Biochemist: The target is holo-[acyl-carrier-protein] synthase from Nitrospirota: MIYGIGVDIVEIDRIRDAVDRWGERFLRRVFTEHEIAYSYKKKEPYLPLSVRFAAKEAFIKAISAEIHLAMNEIEVINREGGQPFIEVKGRLKTFFEERSIRRVHLSMSHERKYGMACVVVEK

The starting design is a 73-residue minibinder: NYSEFNAFEGYPAEEVVKVLQKVADYVIEARKRIKAPSVKEQYYIIKEIALALLKNPDYDYKKAVEKRMRELQ

Modelled complex:
């Protein structure tokens, strides 16, 4: 069964502009330390930052208003050779157990100007 | 509006995420030729057309995306 769905599309330049304007304050508000470190190891860090921003927004839409999460409480993990996923821990793990949520399906895509993500939460 | 979850309920979650992504990818492509509607409008276009494509795999989703985007401008 499907608990919820979400989709988000973000302009990479919007993320670049936010980092240019607010720097580390924006980064730490939106991203985990691990996500920042991962993204800044890439040649073009704003691409991985943008798809992660879109993934978090899509996830928030998919779980609706039943839990309030800060953007940096949602973590997107990339593993060597594997699909990215949203890590479920802490308050989110408790929330999932209470709702019998079994899985989060995440798809991320990008092109030169946009990052995007689709999330389906399965129970 | 309130039945958005219900409309997708009968479909496998893996299929829904793939179809959502497929439609979203084409919205990004179409924006190169058609003025983009608001982010909120794009979200509803993607959900609407993804559902139609799930119901009928032969649905011409690309034409539907372009039609919906032009109608909003």

How does it sit?

Structural biologist: Every structure and outcome here is computed, not measured. The binder's first helix lies across the target's strands, with V16, V17, L20 and I28 covering a hydrophobic strip that includes target I2, I5, I9, M116, C118 and V120. Binder Q21 and D25 hydrogen-bond to target S107 and S109. The opening loop meets the target's N-terminus, and the second helix rests on target I5 through V7. This is our first template, the design that receives substitutions.

Biochemist: What does I28A/I46W do?

Structural biologist: It is predicted to bind much worse. In the first helix, I28 nestles against target I9, E111, Y114 and M116, a patch alanine hardly reaches. In the second, W46 extends beyond target V7 to D8, I9 and M116, so added contacts alone don't ensure improvement.

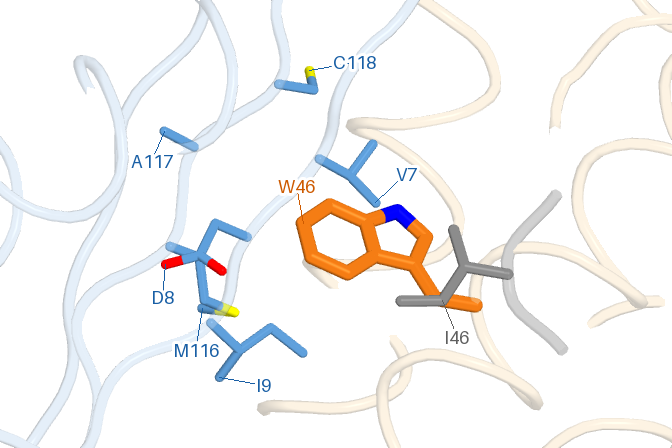
I46W is shown near target V7, I9 and M116, with the old side chain gray, the new one orange and target residues blue. These views use one predicted model apiece and draw its polar contacts as dashes; the discussion ignores those that don't recur across predictions.

Biochemist: And F8R/I46S?

Structural biologist: Predicted binding is far weaker. Loop residue 8 loses target I5, and residue 46 loses target V7. Polar replacements probably suit these nonpolar partners poorly, though their effects can't be separated.

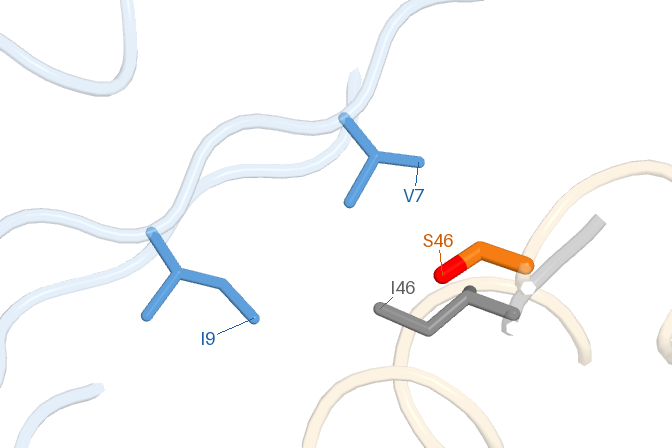
I46S is shown beside target V7 and I9.

Biochemist: What about L20R/D25V?

Structural biologist: The predicted effect is strongly negative, and the variant has no reliable placement. In the template, L20 lies on target I5 and C118, and D25 bonds to target S109. Burying a charge and removing a hydrogen bond are both plausible costs.

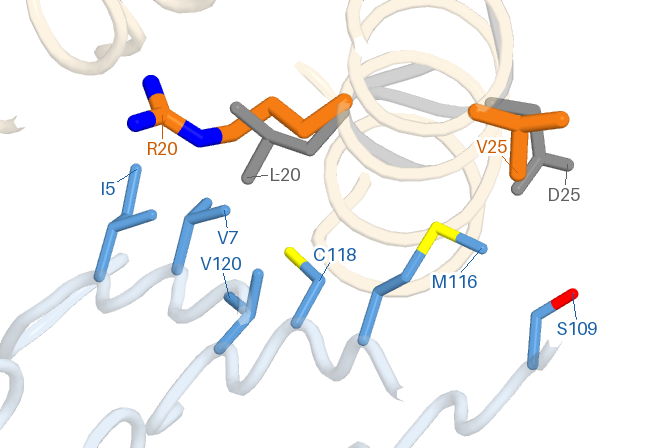
L20R/D25V is shown with target I5, S109 and C118.

Biochemist: How does E14W/A24M fare?

Structural biologist: It is predicted to bind much more weakly. Early in the first helix, W14 forfeits the salt bridge to target R103 and only grazes H105. Midway along, A24 just brushes the target, whereas methionine presses on target I9 and M116 through C118, possibly crowding a close fit.

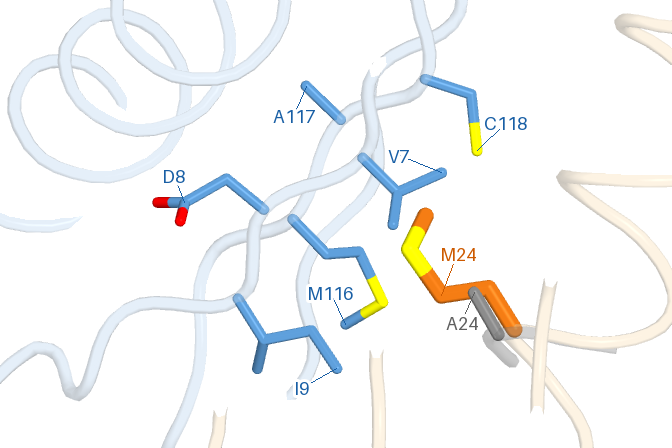
A24M is shown against target I9, M116, A117 and C118.

Biochemist: And E9I/I28Y?

Structural biologist: This variant is predicted to bind far worse. Its position is uncertain, so I can only reason from the template, where loop residue E9 touches target M1. Tyrosine may be too bulky for the space I28 fills between target I9 and Y114.

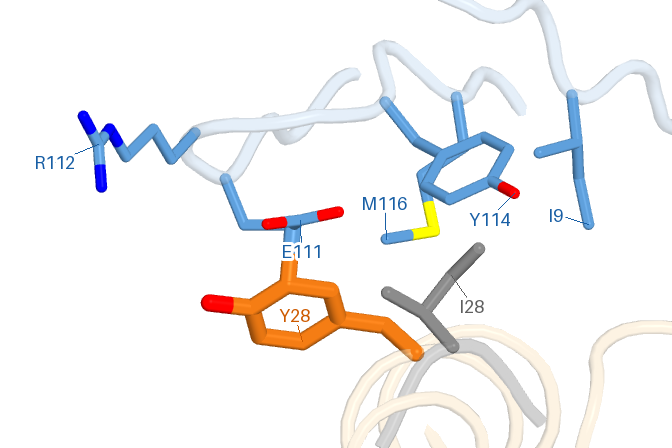
I28Y is shown among target I9, E111, Y114 and M116.

Biochemist: What happens with A13H/V27N?

Structural biologist: Predicted binding is much weaker, with no dependable arrangement of the complex. Binder A13 sits against target H105 and E122, where histidine may lack room. V27 has no consistent target contact, but asparagine could destabilize the first helix.

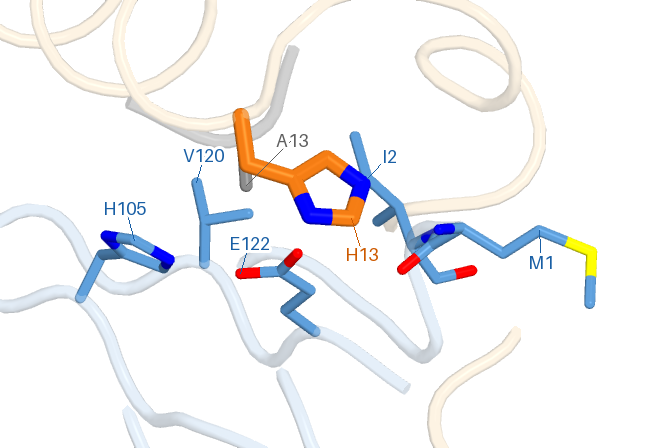
A13H is laid onto the earlier design's pose, near target H105, V120 and E122.

Biochemist: What about F5P/D25E?

Structural biologist: It is predicted to bind better and becomes the template. P5 gives up the loop's contact with target G4, while the longer E25 keeps the hydrogen bond to target S109. Elsewhere, binder V27 reaches target I9, and binder K32 forms a salt bridge with target E111. Glutamate favors helices more than aspartate does, and proline stiffens loops; either could help.

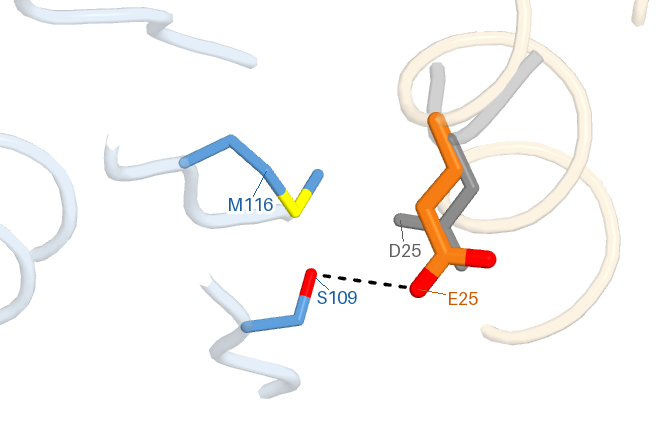
D25E is shown with target S109 and M116.

Biochemist: How does V17S/I46R compare?

Structural biologist: It is predicted to bind far more weakly, and can't be placed with confidence. In the template, V17 covers target H105, C118 and V120, and I46 covers target V7. Both helices presumably lose hydrophobic packing.

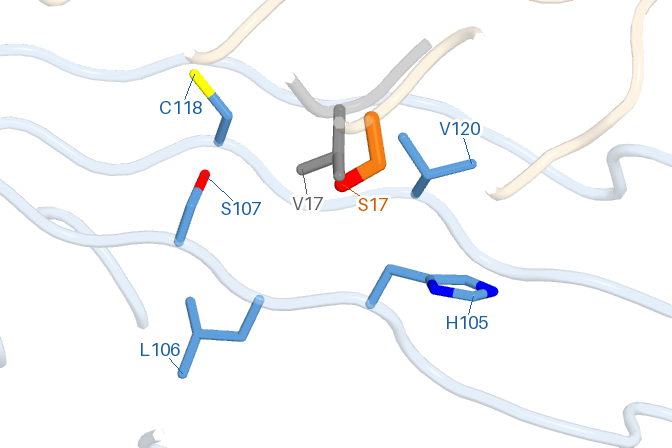
V17S is shown facing target H105, C118 and V120.

Biochemist: And A13F/E14V?

Structural biologist: The predicted effect is large and negative. F13 adds target M1, I2 and V120 to its contacts, but V14 leaves target H105. Binder V16 also loses target I2 and V120, and binder V17 loses target C118, suggesting that the ring displaces its neighbors.

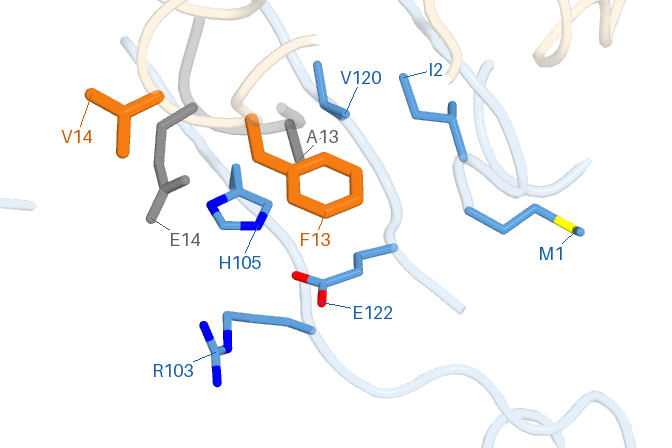
A13F/E14V is shown near target I2, R103, H105 and V120.

Biochemist: What does F8K do alone?

Structural biologist: Predicted binding is much weaker. Lysine loses the ring's contact with target I5, and binder L20 and K32 lose contacts too. Together with the F8R variant, this suggests that the loop needs a hydrophobic anchor here.

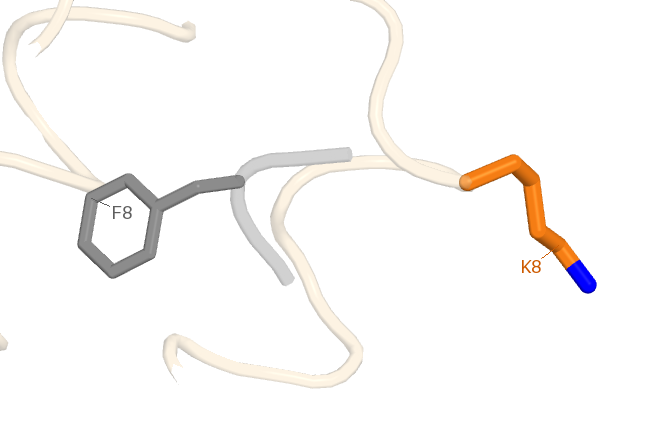
F8K is shown with the old binder laid onto the new pose and no target residue close enough to draw.

Biochemist: And Y2P/S3P?

Structural biologist: Predicted binding is about the same, so the template stays. Neither loop position consistently touches the target before or after, which may explain the tolerance.

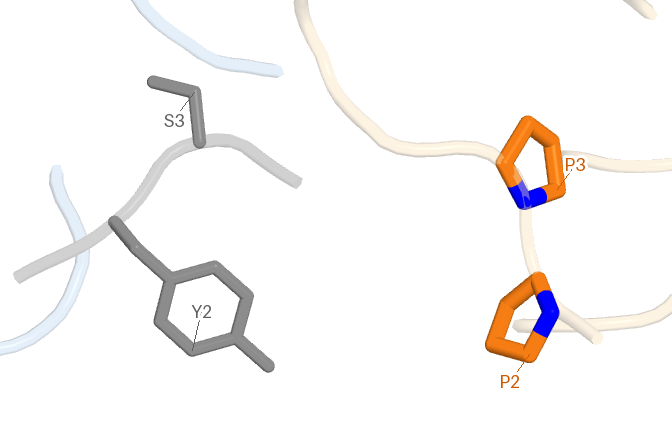
Y2P/S3P is shown with the old binder laid onto the new pose, too far from target residues for any to appear.

Biochemist: What about L20I?

Structural biologist: It is predicted to bind worse. In this template L20 touches target I5, V7 and C118; isoleucine misses V7, and several contacts elsewhere lapse. Both side chains are hydrophobic and equal in size, so branching nearer the backbone probably spoils the fit.

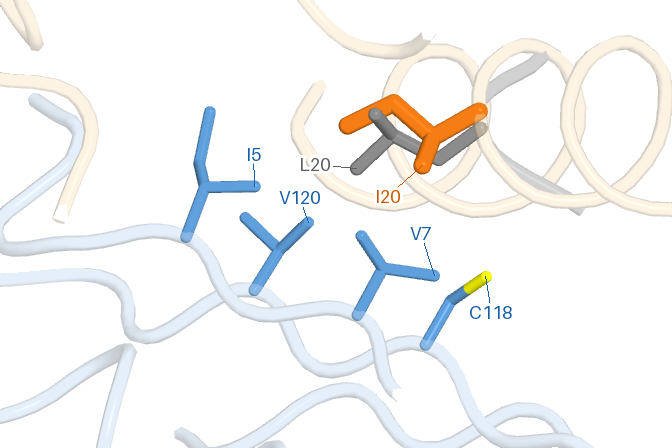
L20I is shown against target I5, V7 and C118.

Biochemist: How does R31Y fare?

Structural biologist: It is predicted to bind more tightly and is carried forward. Late in the first helix, both side chains lean on target Y114, although arginine's original hydrogen bond to it is already absent from the template. Pairing two aromatic rings may be more favorable, but no added contact explains the gain.

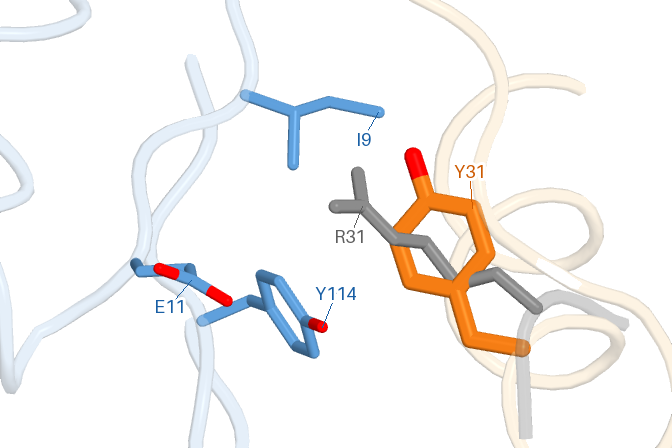
R31Y is shown with target I9, E11 and Y114.

Biochemist: And I28L/Y31R?

Structural biologist: The predicted effect is negative. L28 keeps isoleucine's partners, and R31 regains its hydrogen bond to target Y114. Undoing the previous substitution could account for the decline, so leucine's own effect is unclear.

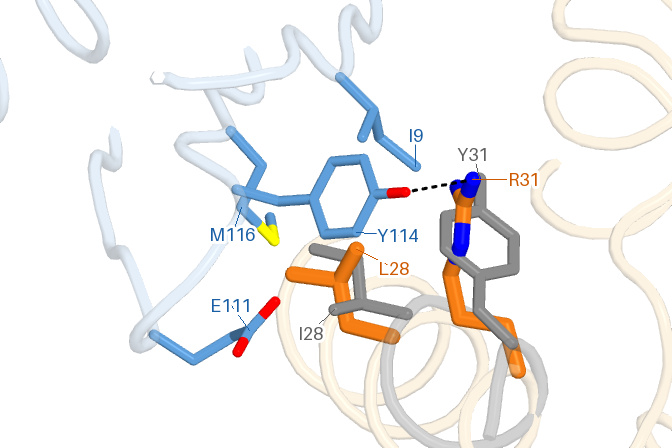
I28L/Y31R is shown among target I9, E111, Y114 and M116.

Biochemist: What does E14S do?

Structural biologist: Predicted binding is essentially unchanged, and E14 stays. In this template glutamate rests on target H105 without its original salt bridge, and serine only skims that histidine. The contact seems to contribute little.

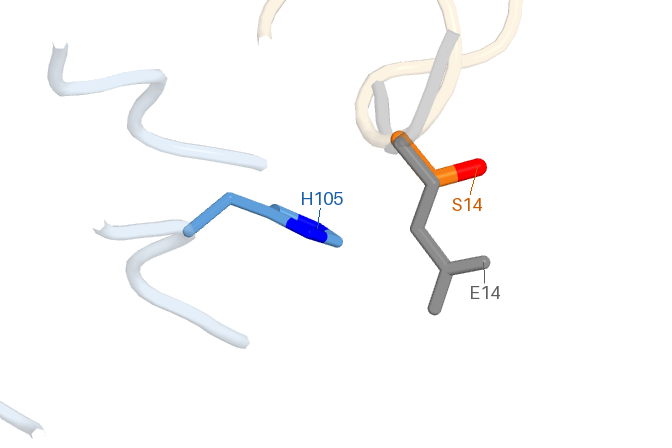
E14S is shown beside target H105.

Biochemist: What about E9R/V17I?

Structural biologist: Predicted binding is stronger, making this the template. Where E9 now only grazes target M1, R9 lies against it and makes a backbone-to-backbone hydrogen bond with target I2, which binder F8 also reaches. I17 keeps valine's partners and adds target L106 and S107, perhaps filling spare room with its extra carbon. Either substitution could be responsible.

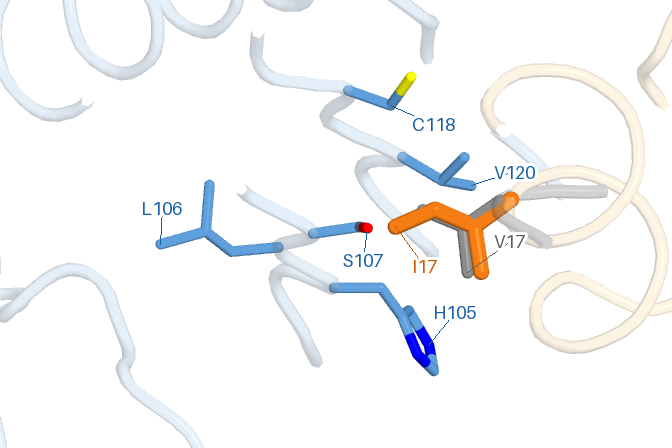
V17I is shown with target H105, L106, S107, C118 and V120.

Biochemist: And G10P/K47L?

Structural biologist: It is predicted to bind more weakly. Loop position 10 has no lasting target contact either way, and L47 in the second helix touches target I5 as lysine does. Binder F8 loses target I2, so proline may distort the loop, though the contacts don't settle the cause.

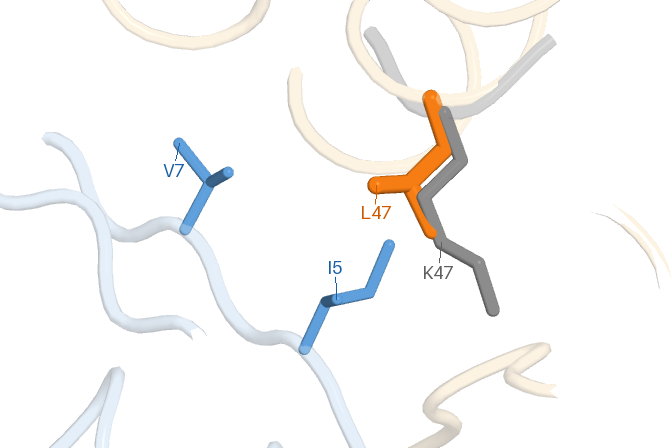
K47L is shown near target I5 and V7.

Biochemist: Which design is best overall?

Structural biologist: The one carrying F5P/E9R/V17I/D25E/R31Y, which has a confidently modelled interface and is predicted to bind far better than the start: NYSEPNAFRGYPAEEVIKVLQKVAEYVIEAYKRIKAPSVKEQYYIIKEIALALLKNPDYDYKKAVEKRMRELQ

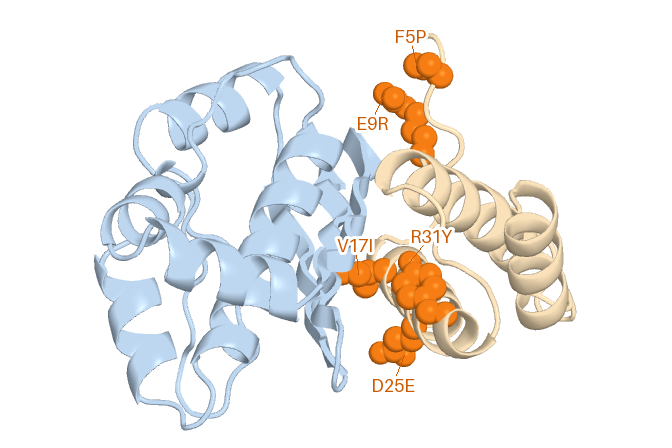
The whole final complex is shown with the target pale blue, the binder pale orange and side chains that differ from the start as orange spheres.

Biochemist: So what does this target want from a binder?

Structural biologist: The predictions favor closely fitted hydrophobic side chains along its strands. On the binder, that means phenylalanine at 8, leucine at 20 and tyrosine at 31, each supported by a single substitution. Paired substitutions suggest, less firmly, isoleucine at 17, 28 and 46, with small residues at 13 and 24 where the helix runs close. The favored design also hydrogen-bonds through Q21 and E25 to target S107 and S109, and through R9's backbone to target I2.

Binder positions 2, 3 and 14 show some freedom. Elsewhere, the predictions argue against putting charged or small polar residues on the hydrophobic strip, adding bulk at the close-set alanines, or greatly changing the size of residue 28. Shape appears to matter more than simply touching more of the target.